# Minibinder variants against a Thermocladium DUF3194 protein

The target is the DUF3194 domain-containing protein from Thermocladium.

Target sequence: MVPLGQERPPAEAELSRIIEIASKATADFIVSKVPRDFLEGFNVNIEVMDPQSLLISVDVDVEVTDGDAKSLADEASQYCLNILDSLISMHLRGQLDGRSDSEIIGSIQEESRGSGGSSPKP

Starting binder: GLELSGEAILEPDRESTTITVPLYESRDARGRQRYRQFVYRFPADVSPEEVLRRVGIPASAVTPRPRPAQ

Folding the sequences together gives this model.
């Protein structure tokens, strides 16, 4: 048994993968939330401010011809933070290795649907 | 610092503190809208004053306004 208390800090490459997955998932979320004709464009940028503490900023910029840009940006930002939390947790448990990005995103979406709580708390 | 389009929203919670920073908001006569924001999340043990320092936002631009730290 590996001694308890050892941590696997994210390497630069692992952190980059986490960001790429979260960015794609957030972009897909935005596209799924509005009819195609209403979405003029969007940009999602995720930046690591401090890798040691995993302090991350999420920059969401949306433009719509109809609908509520602020509500969409708020929902996308919250979704992105939730995805990032799940990915970081999976990384710390060694659960990203050997799986495709699609498999990882699918497992996170399945877990959030099946939990039955409205709160993200365990 | 950042140039805000409105007040930043500071939301403390049991496990984290989230700050939402509006950067751009517009609406034209046809109903076209654009909105841009940054969102940061800090551990709950980071004081609101330290959050603002690290993000680069004056306390006067935040709702609710945090108390000054000692």

All structures and effects reported here come from computational prediction, not from measurement.

## Binder strand 3 and the target helix

The first mutant combines Glu25→Tyr, Arg32→Tyr and Tyr35→His, and predicted binding is essentially unchanged. Binder position 25 makes no stable contact either way. Tyr32 gives up salt bridges to target Glu40 and Glu63 but packs against both, while His35 keeps the backbone hydrogen bond to target Val62 and loses Ala73. The starting design remains the incumbent, the best so far.

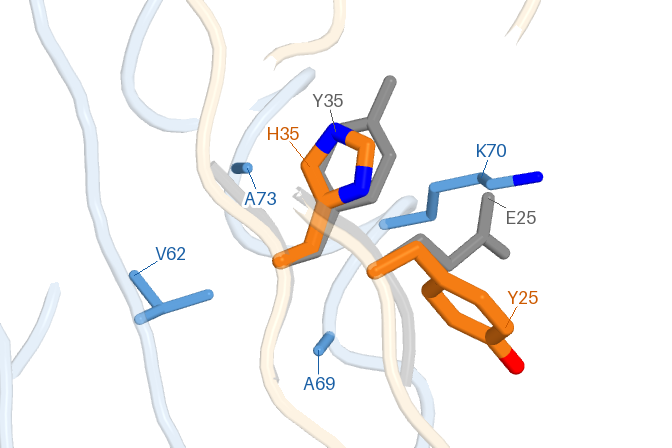
Tyr35→His and Glu25→Tyr, with target Val62, Ala69, Lys70 and Ala73; old side chains are gray, new ones orange and target residues blue. Throughout, dashed lines are the polar contacts of just the one model drawn; a bond that most other predictions lack is treated as absent in the text.

With Tyr35→Leu and Gln37→Lys, predicted binding is much weaker. In the incumbent, Tyr35 lies against target Ala69, Lys70 and Ala73, and Gln37 hydrogen-bonds to Asp74 and Ser77 on the same helix. The mutant cannot be placed reliably, so its contacts offer no explanation.

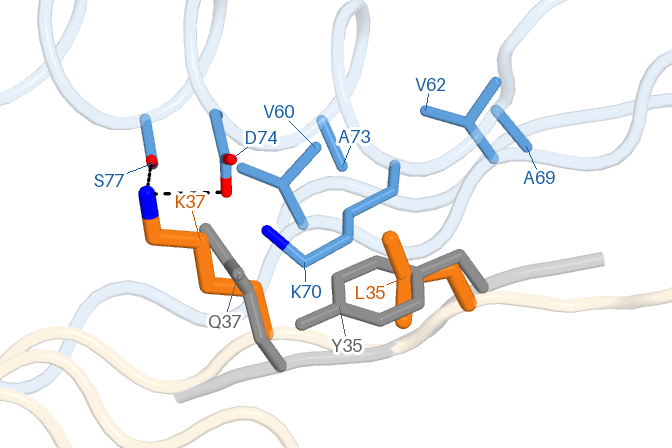
Gln37→Lys and Tyr35→Leu, with target Ala69, Lys70, Ala73, Asp74 and Ser77.

Gln37→Ile with Phe42→Leu is predicted to be tolerated. Ile37 cannot hydrogen-bond to target Asp74 or Ser77, but retains Ala73 packing and the backbone bond to Val60. Leu42 still meets target Leu55. New polar contacts from binder Arg14 and Ser16 to target Asp85 may offset the losses.

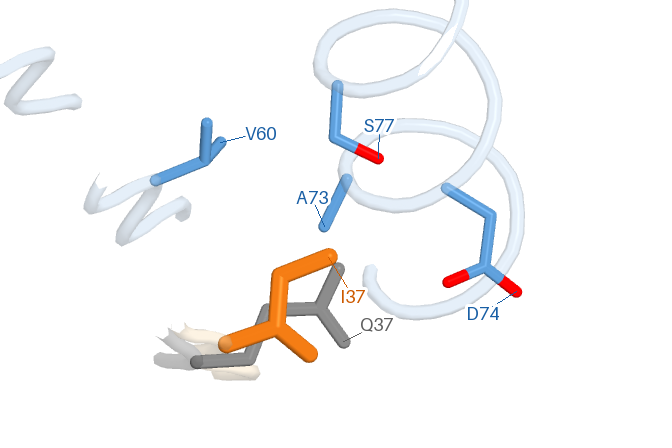
Gln37→Ile, with target Val60, Ala73, Asp74 and Ser77.

Combining Tyr35→Leu, Arg41→Lys and Phe42→Leu leaves predicted binding about level. Leu35 loses target Ala73, and Leu42 stays on Leu55. Lys41 preserves the salt bridge to target Asp85 and adds a backbone bond to Ile56. Since Leu35 is accommodated here, the earlier loss probably reflects Lys37 or the two together.

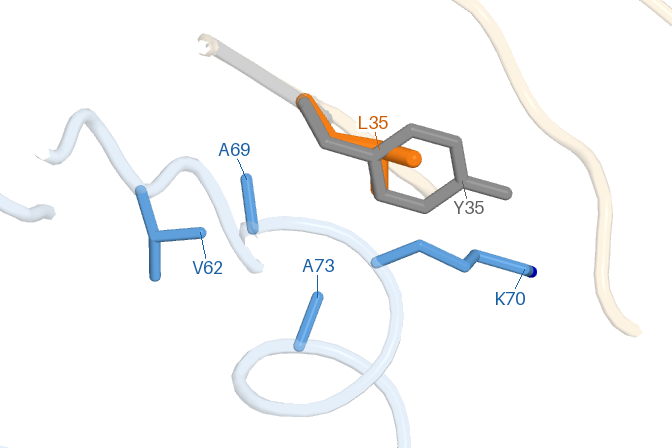
Tyr35→Leu, with target Val62, Ala69, Lys70 and Ala73.

## The paired strands and adjoining loop

Arg36→Tyr with Val39→Ser is predicted to be severely damaging. No dependable complex is obtained. The replacements remove both the charge that pairs with target Asp59 and the nonpolar side chain resting on target Ser77 and Leu81, and either could matter.

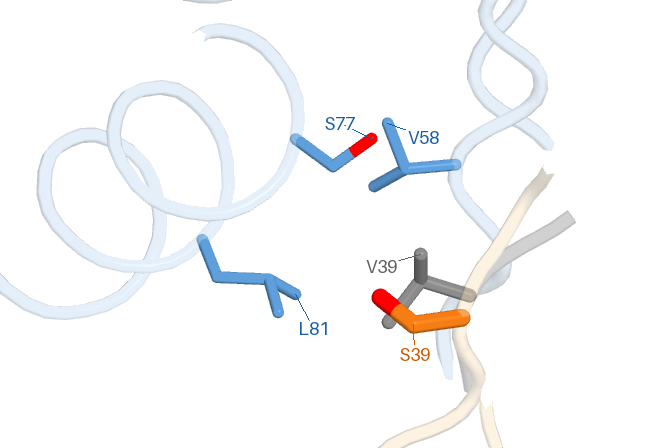
Val39→Ser, overlaid on the incumbent's pose, with target Val58, Ser77 and Leu81.

Gln33→Glu and Phe42→Tyr together have little predicted effect. Glu33 sits near the like charge of target Asp68 and loses a hydrogen bond to Gly67, but the backbone pairing with Val64 holds. Tyr42 packs on target Leu55 as phenylalanine does.

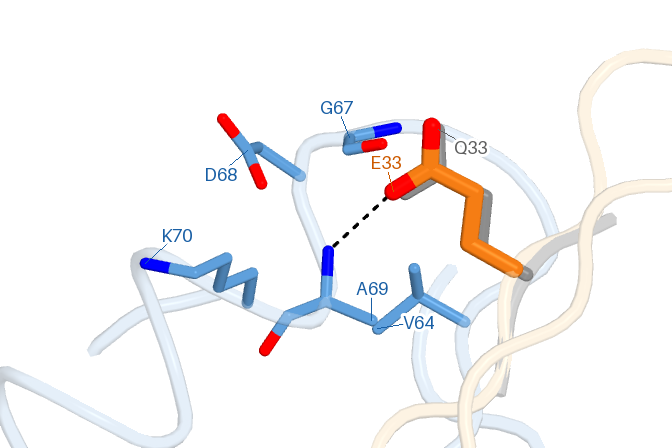
Gln33→Glu, with target Val64, Gly67, Asp68, Ala69 and Lys70.

Alone, Gln37→Glu is predicted to be neutral. The hydrogen bond to target Asp74 gives way to a close approach of two negative charges. The retained bonds to target Ser77 and the Val60 backbone may be enough to hold the strand.

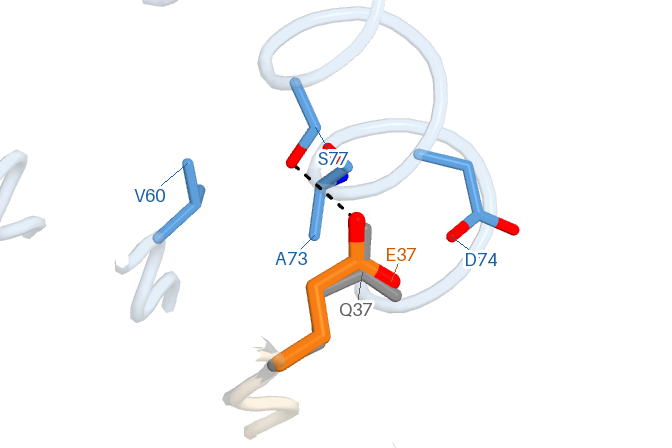
Gln37→Glu, with target Val60, Ala73, Asp74 and Ser77.

Predicted binding also holds steady with Arg30→Glu. This binder loop residue only grazes target Thr65 with either charge. Nearby, binder Arg32 loses its salt bridge to target Glu63 at no evident net cost.

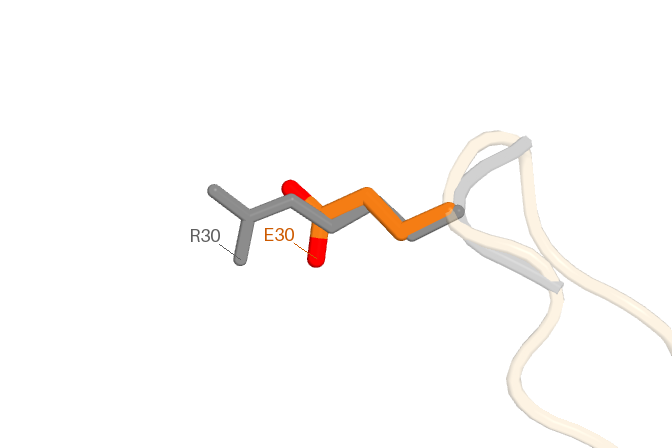
Arg30→Glu, with no target residue near enough to draw.

For Arg34→Thr with Val39→Ile, predicted binding is weaker. Thr34 loses the salt bridge to target Asp61 and makes only glancing contacts. Ile39 meets the same target residues as valine, Val58, Ser77 and Leu81, though its extra carbon may fit less well. The two effects cannot be separated, and the starting design is retained.

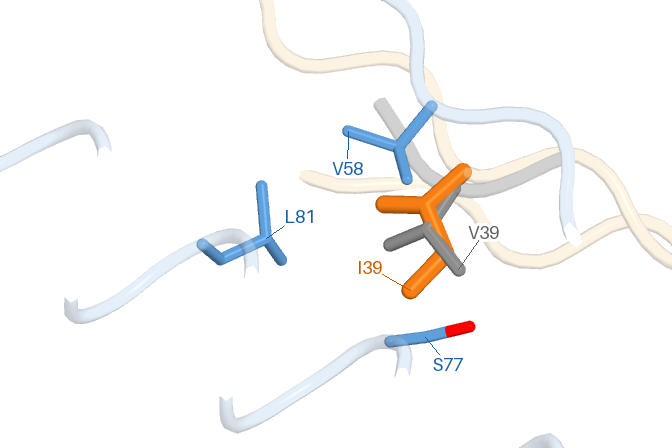
Val39→Ile, with target Val58, Ser77 and Leu81.

## The target's leucines and acidic strand

The single replacement Arg41→Met is predicted to be advantageous, and this mutant becomes the incumbent. Met41 gives up the salt bridge to target Asp85 and packs against Leu84 as well as Leu81. A backbone bond to target Ile56 also forms, and binder Pro43 and Val51 reach target Leu54 and Leu55, respectively. Those additions also accompany Lys41 without net benefit, so the likelier cause is a flexible, nonpolar side chain lying on the two helix leucines.

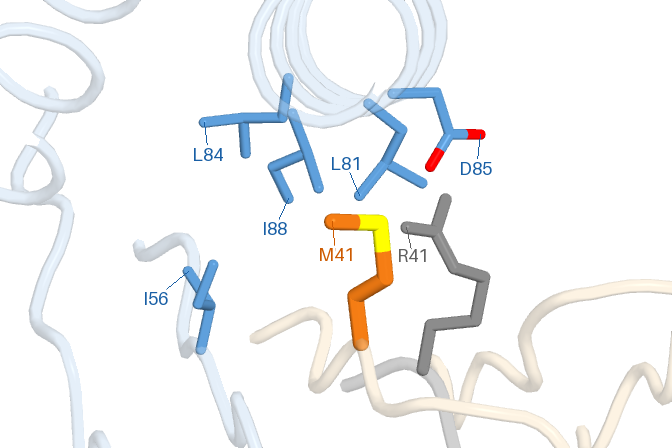
Arg41→Met, with target Ile56, Leu81, Leu84, Asp85 and Ile88.

Arg34→Asn with Arg36→Trp makes predicted binding far weaker, leaving no credible binding geometry. In the incumbent, these arginines form salt bridges to target Asp61 and Asp59, respectively. Removing both plausibly leaves this acidic stretch without enough countercharge, and the bulk of tryptophan may add to the problem.

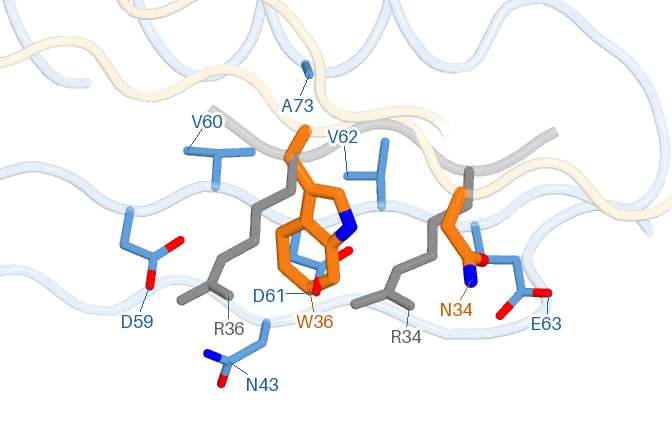
Arg36→Trp and Arg34→Asn, overlaid on the incumbent's pose, with target Asp59, Asp61 and Glu63.

The pair Arg34→Ala and Val39→Leu is predicted to be damaging. Ala34 still touches target Glu63 but cannot pair with Asp61. Leu39 keeps target Leu81 and adds Ser77, yet this extra contact does not translate into an overall gain.

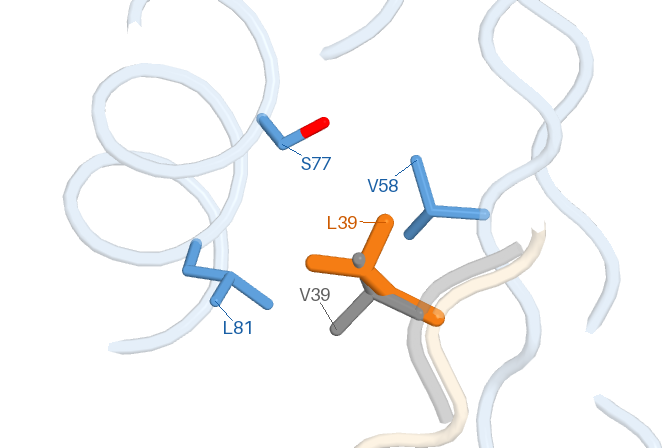
Val39→Leu, with target Val58, Ser77 and Leu81.

Arg34→Asn with Arg54→Met produces no appreciable change in predicted binding. Asn34 loses the salt bridge to target Asp61. On the binder helix, Met54 exchanges polar bonds to target Met49 and Asp50 for packing on Leu55. Unless this compensates, Arg34 appears dispensable, which shifts suspicion for the earlier losses toward positions 36 and 39. Met41 is still the only replacement retained.

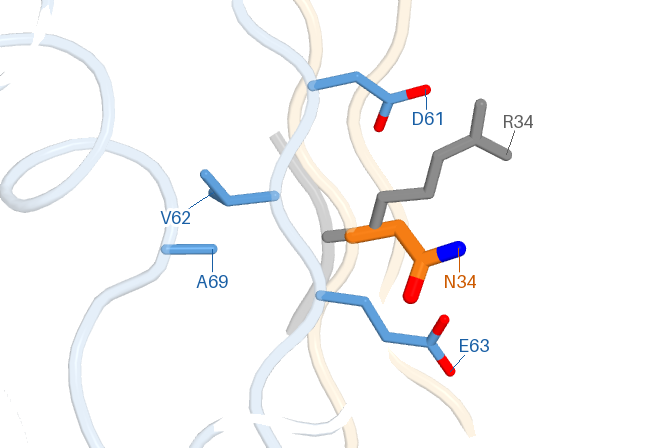
Arg34→Asn, with target Asp61, Val62, Glu63 and Ala69.

## Both faces of the binding strand

Predicted binding is stronger with Ser16→Thr, Phe38→Arg and Pro43→Arg, and all three enter the incumbent. Arg38 packs on target Ser57 and adds a second salt bridge to Asp59, a partner that suits a cation better than an aromatic ring. Arg43 gains a backbone bond to target Ser53, perhaps because it has the amide hydrogen that proline lacks. Thr16, like serine, only brushes target Asp85. Binder Tyr40 and Val55 also gain packing on target Met49. No replacement can be credited individually.

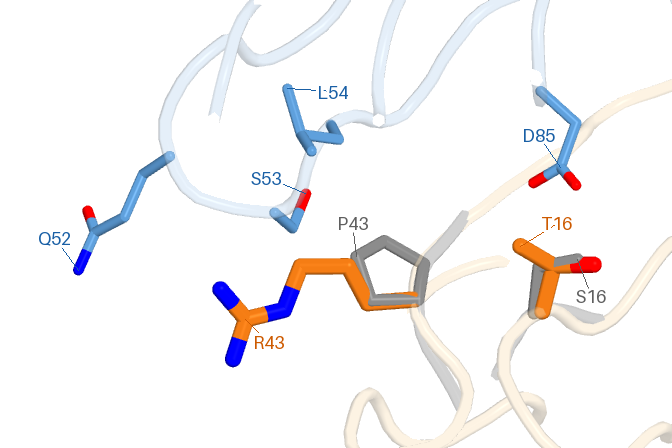
Pro43→Arg and Ser16→Thr, with target Gln52, Ser53, Leu54 and Asp85.

Gln37→Phe with Phe42→Tyr weakens predicted binding. Phe37 trades hydrogen bonds to target Asp74 and Ser77 for packing on Val60, Ala73 and Ser77, while Tyr42 stays on Leu55. Tyr42 is tolerated in an earlier mutant, and Ile37 loses the same bonds without net harm, so the ring's bulk at position 37 is the more probable cause.

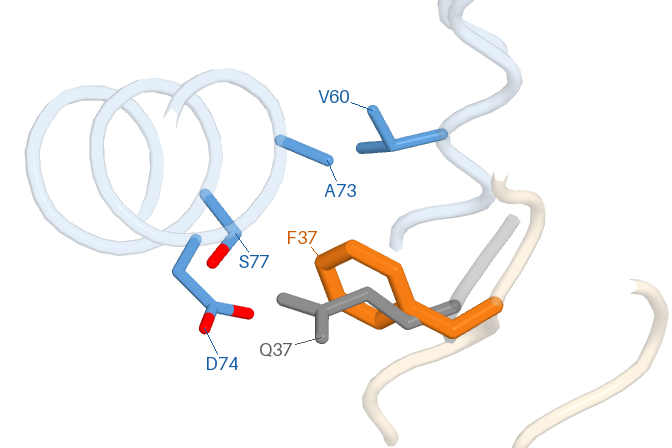
Gln37→Phe, with target Val60, Ala73, Asp74 and Ser77.

The combination Arg32→Asn, Arg36→Lys and Val39→Trp is predicted to be damaging. Asn32 loses the salt bridges to target Glu40 and Glu63, and Lys36, despite its charge, loses the one to Asp59. Trp39 spreads across target Val58, Ser77, Cys80, Leu81 and Leu84, but this broader packing does not make up for whatever the set costs.

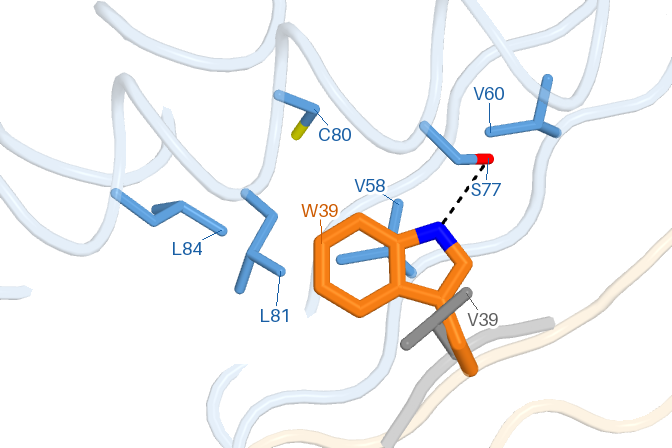
Val39→Trp, with target Val58, Val60, Ser77, Cys80, Leu81 and Leu84.

## Binder strands 1 and 4

With Pro12→Arg and Pro64→Glu, predicted binding is stronger, and both replacements are kept. Neither position holds a lasting contact with the target before or after, so the contacts do not explain the gain. Proline restricts backbone hydrogen bonding in strands, and an indirect benefit to the binder's fold is possible.

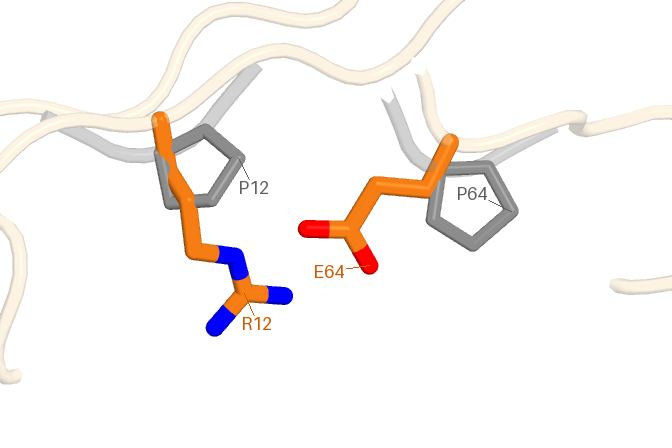
Pro12→Arg and Pro64→Glu, with no target residue near enough to draw.

## What the target wants from a binder

This last mutant is the best overall, with a confidently modelled interface and much stronger predicted binding than the starting design. It carries Pro12→Arg, Ser16→Thr, Phe38→Arg, Arg41→Met, Pro43→Arg and Pro64→Glu.

Final binder: GLELSGEAILERDRETTTITVPLYESRDARGRQRYRQRVYMFRADVSPEEVLRRVGIPASAVTERPRPAQ

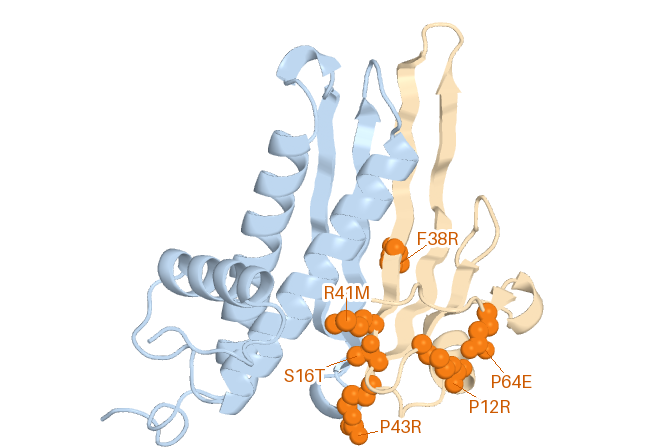
The final complex, with the target pale blue, the binder pale orange and side chains that differ from the start as orange spheres.

The predictions favor a binder strand that extends the target's sheet, with positions 33, 35, 37, 39 and 41 pairing through the backbone with target Val64, Val62, Val60, Val58 and Ile56. Toward the target helix, they favor methionine at 41 on Leu81 and Leu84, a compact valine at 39, and glutamine, glutamate or isoleucine at 37. Position 35 accepts tyrosine, histidine or leucine.

On the opposite face, they favor arginines at 36 and 38 around target Asp59, while the salt bridges from 32 and 34 seem less critical. Binder Tyr40 covers target Met49, and position 42 can meet target Leu55 with phenylalanine, leucine or tyrosine. The best design also has non-proline residues at strand positions 12, 43 and 64.

The changes to avoid are replacing Arg36 or Val39 and placing lysine or phenylalanine at 37. Every mutant with one of these has weaker predicted binding, although none of the changes is tested alone.